A binder to the acyl carrier protein of Pseudomonas faces a mixed chemical problem. The site is largely helical, with greasy side chains lying close to acidic ones, so a partner must cover nonpolar surface without stranding charges away from water.

Target sequence: MDITSDPETLIYSIVADKKHLPHSQMTRDKRFRDDLAVNSMDALEILIMVEDQFSIEIPDEVSIDFATVGQLIEHVEVSRYRPIK

Starting design, an 82-residue minibinder: SFEARKARMRELFREIARERGDTVEVTDIDVNFAVLFFNVYEGEVTATEEAVEDFVEGAYEPLKGRAERRRAREARERGANQ

Folding the sequences together gives this model.
């Protein structure tokens, strides 16, 4: 894993590519459902791509509680600092 | 209900696995997780049978991949004494 990559940049890329949006539109306050029109399939794929990218497993109760892109980023940032799983 | 939807999704995932000749057991796919995700976005009460079927069709490969990665990680963690 490249030590110069950060979770924010990588997660923005995953979400923007999935929704076919410019990466410059991504901010932490973007809401998955209300702002990005993420449906259940999009959300599942984004979650799994993030888990795979960062070699983590996001707990079920956390995964359904992400309202914004920033909340997902914050979880990954904490997980990378303390990579229990 | 949650349990009814869980049973339905499990049935659909099993049908897809059979059709594709996959060896991944449906019990390896986290159906509970799939139902939770679906219900948050599509609605536990209001979602149609078509919406359930469409979700399962699309989620099969991602969830199978997730289960396979978990299985591989667990095997690696047990270690192989050669």
């Amino acid at each position: 894993m490249d030590i110069t990559s950060d979770p924010e940049t990588l997660i923005y890329s995953i979400v923007a590519d999935k929704k076919h949006l410019p990466h410059s539109q991504m901010t932490r306050d973007k809401r998955f459902r209300d702002d990005l029109a993420v449906n259940s399939m999009d959300a599942l794929e984004i979650l799994i791509m993030v888990e795979d990218q960062f070699s983590i497993e996001i707990p079920d109760e956390v995964s359904i509680d992400f309202a914004t892109v920033g909340q997902l980023i914050e979880h990954v940032e904490v997980s990378r600092y303390r990579p229990i799983k | 209900s949650f349990e009814a939807r869980k049973a339905r999704m499990r049935e659909l995932f099993r049908e897809i696995a059979r059709e594709r000749g996959d060896t991944v057991e449906v019990t390896d796919i986290d159906v509970n997780f799939a139902v939770l995700f679906f219900n948050v976005y599509e609605g536990e009460v209001t979602a149609t049978e078509e919406a359930v079927e469409d979700f399962v069709e699309g989620a099969y490969e991602p969830l199978k991949g997730r289960a396979e990665r978990r299985r591989a990680r667990e095997a690696r963690e047990r270690g192989a004494n050669q």

All structures and outcomes here are a structural model's predictions, plausible but untested by experiment. Each trial edits the working design, the best so far, and an edit is carried forward only if it improves on that design.

The first trial, R73H in the binder's third helix, leaves the predicted chance of binding about the same. Arg73 forms a salt bridge with target Glu57, whereas histidine rests against target Ile84. Binder Arg66 and Arg70 also lose their bridges to Glu57, but Arg70 pairs with target Glu51, which may compensate.

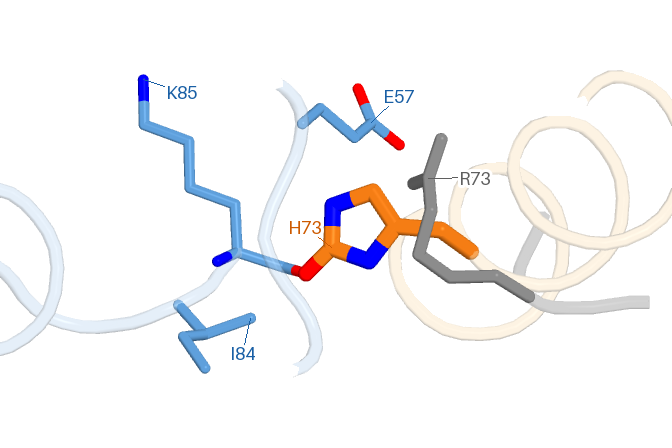
R73H beside target Glu57, Ile84 and Lys85, with the old side chain gray, the new one orange and target residues blue. In every panel, a dashed line is a polar contact in that particular model; the text counts only contacts that most of the models share.

With G58R, also in the third helix, the model finds binding about as likely as before. Glycine only grazes target Met41, while arginine lies against it. Elsewhere, binder Arg66 loses its salt bridge to target Glu57.

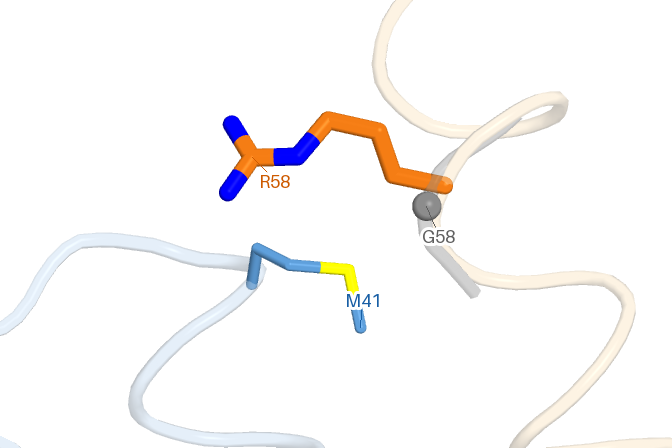
G58R next to target Met41.

A59L makes no real difference to the modelled likelihood of binding. Alanine in the third helix already touches target Met41, and leucine extends the contact to Leu44. Binder Arg66 again loses its bridge to target Glu57, and the added nonpolar contact brings no net benefit.

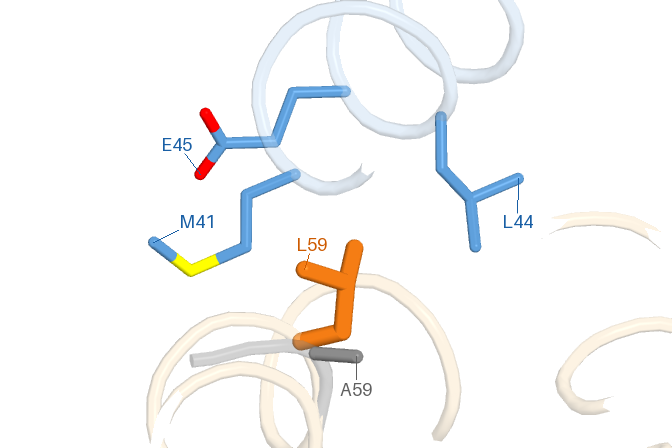
A59L with target Met41, Leu44 and Glu45.

R69E makes the design far less likely to bind, by the model. From the third helix, Arg69 lies against target Asp52 and forms a salt bridge with it. With glutamate, the binder cannot be placed reliably, plausibly because attraction has turned into repulsion.

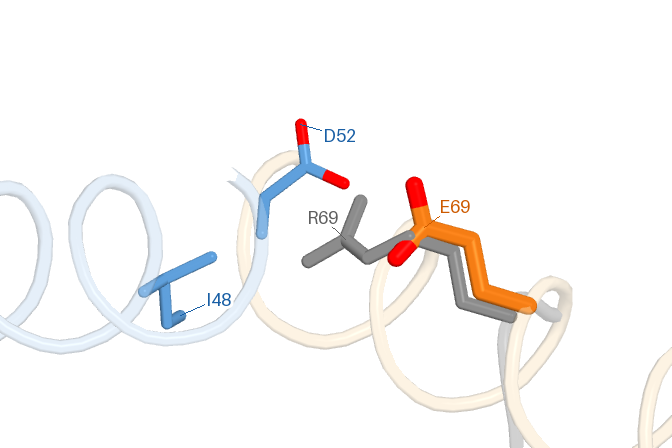
R69E laid onto the earlier design's pose, near target Ile48 and Asp52.

P62Y is more likely to bind, by the model, and becomes the working design. Proline in the third helix only brushes target Met41, Glu45 and Ile48. Tyrosine reaches target Leu44, Leu47, Ile48 and Glu51, and hydrogen-bonds to Glu51. A ring with a polar tip suits this border between greasy and acidic surface, and removing proline may also steady the helix.

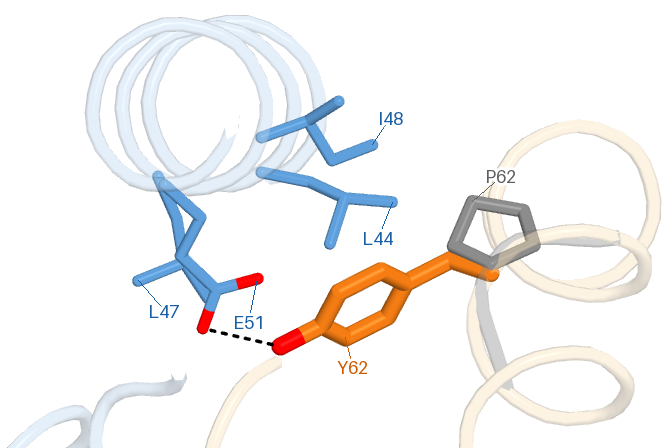
P62Y with target Leu44, Leu47, Ile48 and Glu51, the old binder laid onto the new pose.

In the binder's second helix, L36N lowers the predicted chance of binding. Both side chains touch target Ile64, but a polar amide is probably a poorer partner for that hydrocarbon. Binder Tyr62 also loses its hydrogen bond to target Glu51.

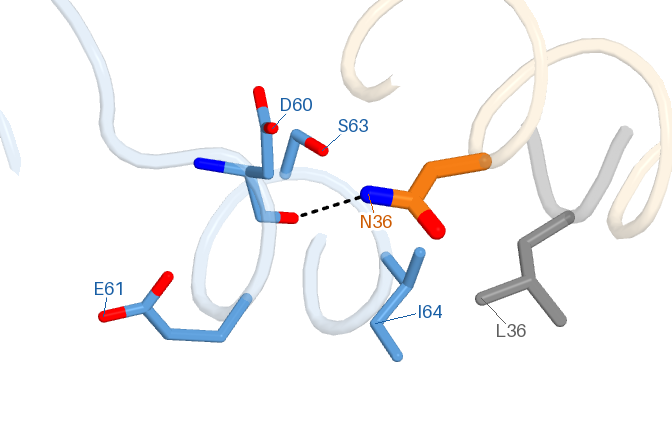
L36N near target Asp60, Ser63 and Ile64.

The model rates F37W far less likely to bind. Phe37, in the second helix, sits among target Ala43, Leu44, Leu47, Ser63 and Ile64. Tryptophan gains a hydrogen bond to Ser63 but loses Leu44 and Ile64, suggesting that the larger ring fits poorly.

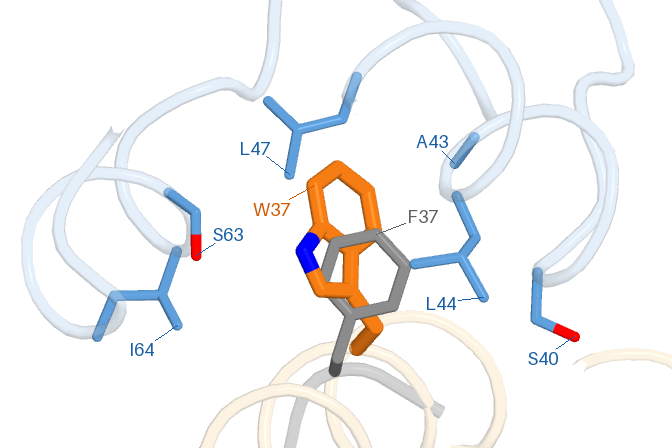
F37W among target Ala43, Leu44, Leu47, Ser63 and Ile64.

At the same position, F37I raises the predicted likelihood of binding and joins the working design. Of the ring's contacts, isoleucine keeps only target Leu44 and Leu47. However, binder Phe33 now reaches both leucines too, and binder Asn32 hydrogen-bonds to target Asp60. A smaller nonpolar side chain may let its neighbours settle more closely.

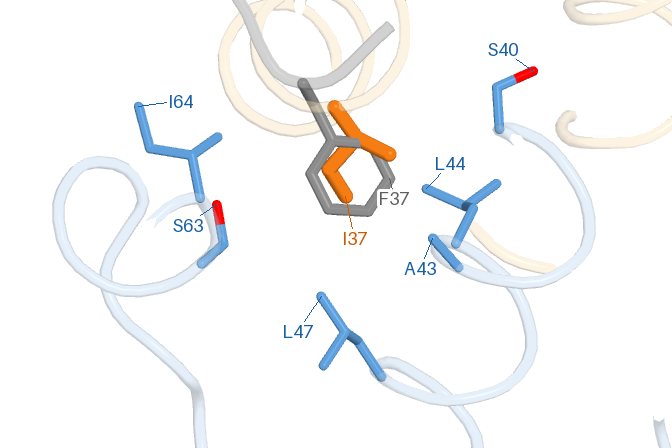
F37I among target Ala43, Leu44, Leu47, Ser63 and Ile64.

Binding becomes far less likely with I37P, by the model. Where isoleucine lies on target Leu44 and Leu47, the proline variant yields no dependable arrangement. Proline lacks the amide hydrogen that a helix uses for backbone bonding, so it probably disturbs the second helix.

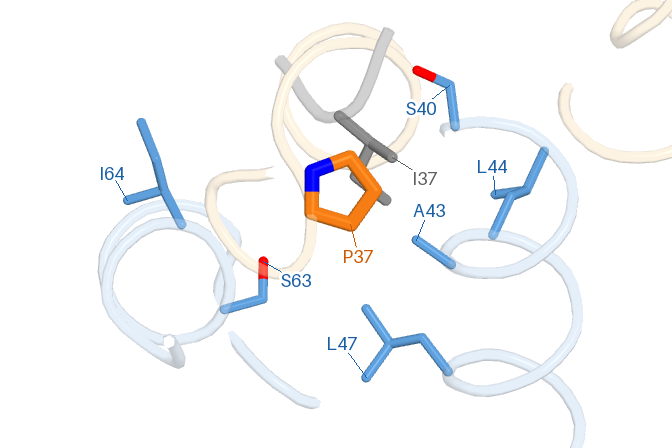
I37P with target Leu44, Leu47 and their neighbours.

F55S sharply reduces the modelled chance of binding. From the third helix, Phe55 covers target Ser40, Met41 and Leu44. With serine, the model cannot settle on a complex, presumably because a small polar group cannot replace that broad nonpolar surface.

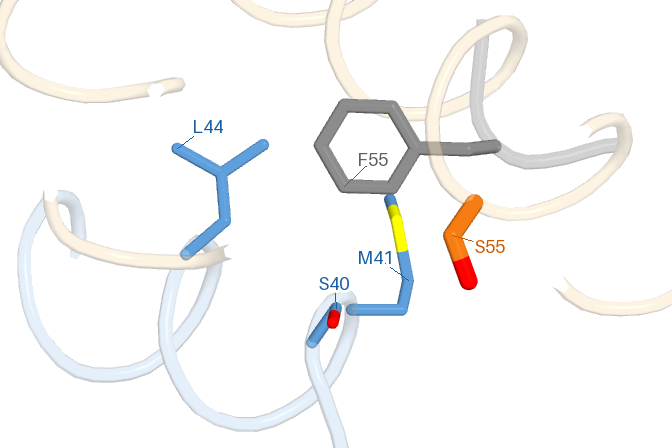
F55S facing target Ser40, Met41 and Leu44.

A34Y, in the second helix, is predicted to be much less likely to bind. Alanine scarcely reaches target Leu44, and tyrosine makes fuller contact. Yet binder Asn32 loses its hydrogen bond to target Asp60, and binder Ala59 parts from target Met41. The added bulk may wedge the surfaces apart.

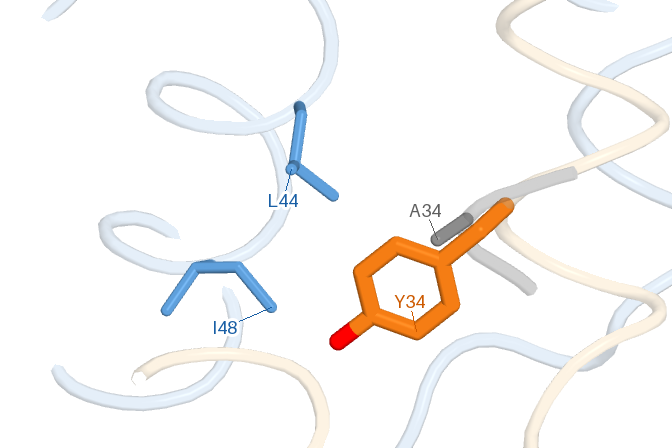
A34Y near target Leu44 and Ile48.

V40K makes binding more likely in the model and is carried into the working design. Like valine, lysine at this second-helix position touches target Ile64 and hydrogen-bonds through its backbone to target Arg33. It adds hydrogen bonds to the backbone of target Ile64 and Phe66. Its long chain and terminal amine seem well suited to reaching those carbonyl oxygens.

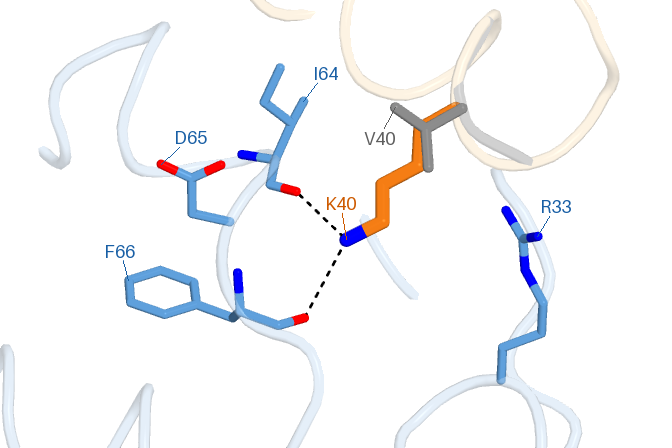
V40K with target Arg33, Ile64, Asp65 and Phe66.

Next along the helix, Y41L is less likely to bind, by the model. Tyrosine spans target Val38, Asn39, Ser40 and Ala43, where a loop meets a helix, while leucine keeps only Asn39 and Ser40. Binder Lys40 also loses its bond to target Phe66. The broad ring appears to cover this junction better.

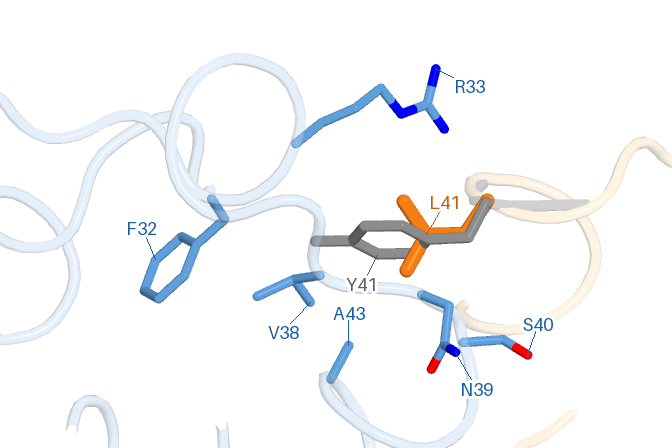
Y41L beside target Val38, Asn39, Ser40 and Ala43.

The predicted chance of binding falls steeply with K40I. Isoleucine preserves the backbone bond to target Arg33 and the contact with Ile64, but its side chain cannot hydrogen-bond to the backbone of target Ile64 and Phe66. Valine cannot either, which points to the amine as lysine's useful feature.

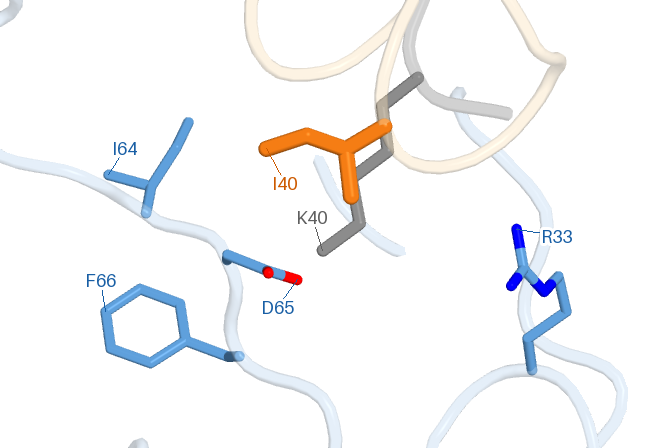
K40I with target Arg33, Ile64, Asp65 and Phe66.

L63F, in the third helix, leaves the design far less likely to bind in the model. Leucine skims target Leu44 and Ile48, while phenylalanine presses on Leu44. Binder Ala59 and Tyr62 lose target Met41, and binder Phe33 loses target Ile48, so the ring may gain its contact at its neighbours' expense.

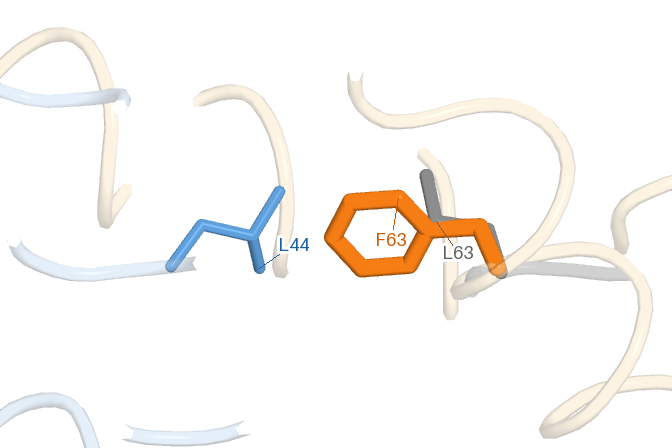
L63F beside target Leu44, the old binder laid onto the new pose.

Y62P restores the starting residue and is less likely to bind, by the model. In the working design, Tyr62 now rests on target Met41, Glu45 and Ile48, all of which proline hardly reaches. The preference for tyrosine thus persists even though its hydrogen bond to target Glu51 is gone, suggesting that coverage or helix stability matters more.

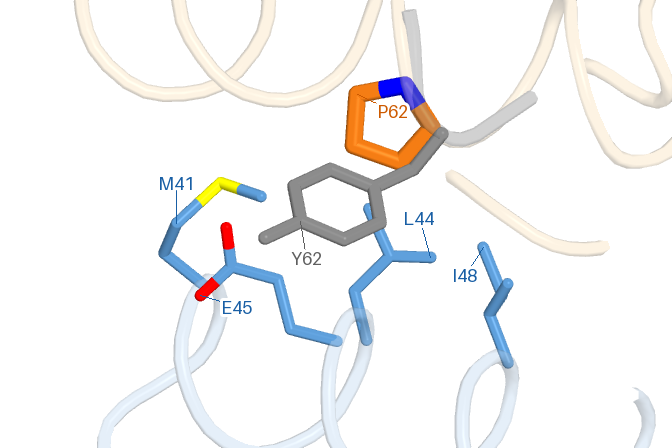
Y62P facing target Met41, Leu44, Glu45 and Ile48.

E42R is about as likely to bind as the working design, by the model. Glutamate in the second helix hydrogen-bonds to target Ser40, which arginine only grazes. Binder Ile37 gains contact with target Ala43 and Ser63, while binder Lys40 loses its bond to target Phe66, so small changes may cancel.

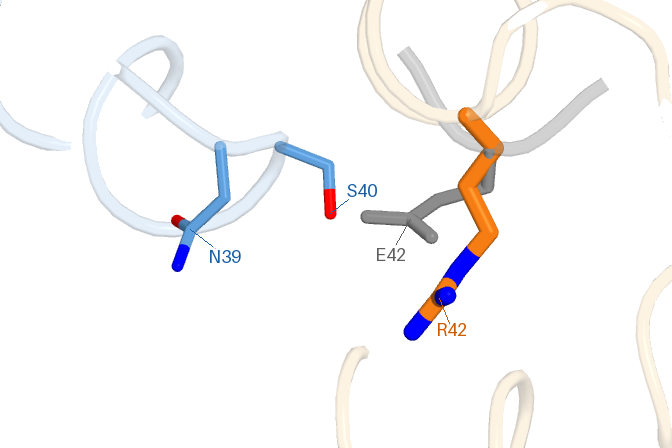
E42R near target Asn39 and Ser40.

With E42H, the predicted likelihood of binding hardly moves. Histidine keeps the hydrogen bond to target Ser40, though with less surface contact. Since glutamate, arginine and histidine fare similarly, neither charge nor that bond seems decisive here.

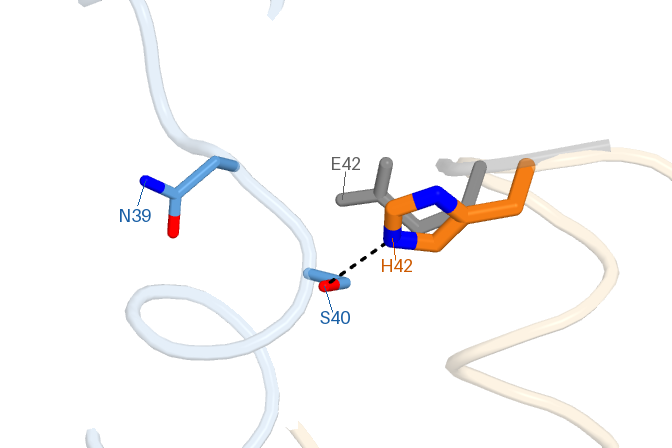
E42H near target Asn39 and Ser40.

The model judges Y62N far less likely to bind. Asparagine keeps target Glu45 and Ile48 and trades Met41 for Leu44, but the binder shifts. Binder Asn32 loses its hydrogen bond to target Asp60, and binder Asp30 approaches that same acid. Loss of the ring may permit this unfavorable slide, though the contacts do not show why proline avoids it.

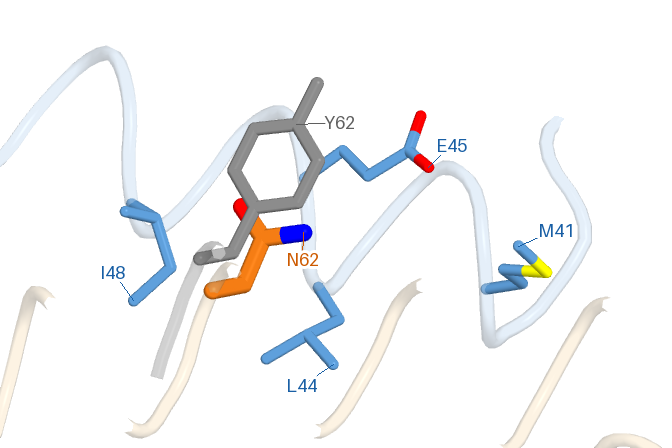
Y62N facing target Met41, Leu44, Glu45 and Ile48.

The best design overall carries F37I+V40K+P62Y and is far more likely to bind than the starting design, by the model, with a confidently predicted interface.

Final sequence: SFEARKARMRELFREIARERGDTVEVTDIDVNFAVLIFNKYEGEVTATEEAVEDFVEGAYEYLKGRAERRRAREARERGANQ

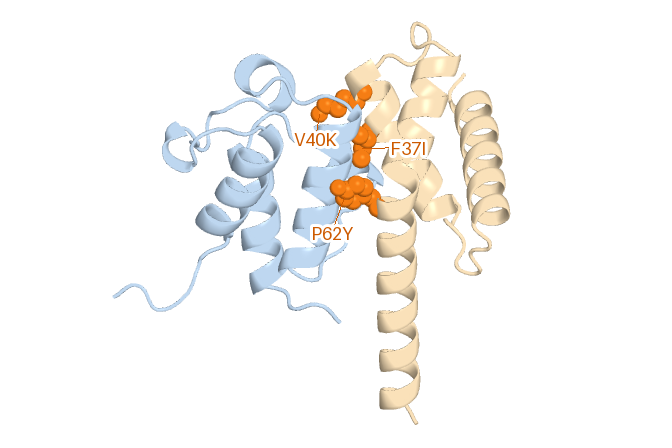
The whole final complex, with the target pale blue, the binder pale orange and the side chains of F37I+V40K+P62Y as orange spheres.

The predictions favor a binder whose second and third helices cover the target's nonpolar Met41, Leu44, Leu47, Ile48 and Ile64 with closely fitted side chains. On the binder, that means leucine at 36, a compact hydrophobic residue such as isoleucine at 37, and aromatic rings at 41, 55 and 62. Binder Phe33 also lies in this core, though no trial tests it. At the edges, the model prefers lysine at 40 to bond with the target's backbone and arginine at 69 to pair with target Asp52. Binder positions 42, 58, 59 and 73 tolerate the replacements tried.

The predictions argue against bulkier side chains at binder positions 34, 37 and 63, proline at 37 or 62, and small polar residues at 36, 55 or 62. They also disfavor a purely nonpolar side chain at 40 and a negative charge at 69.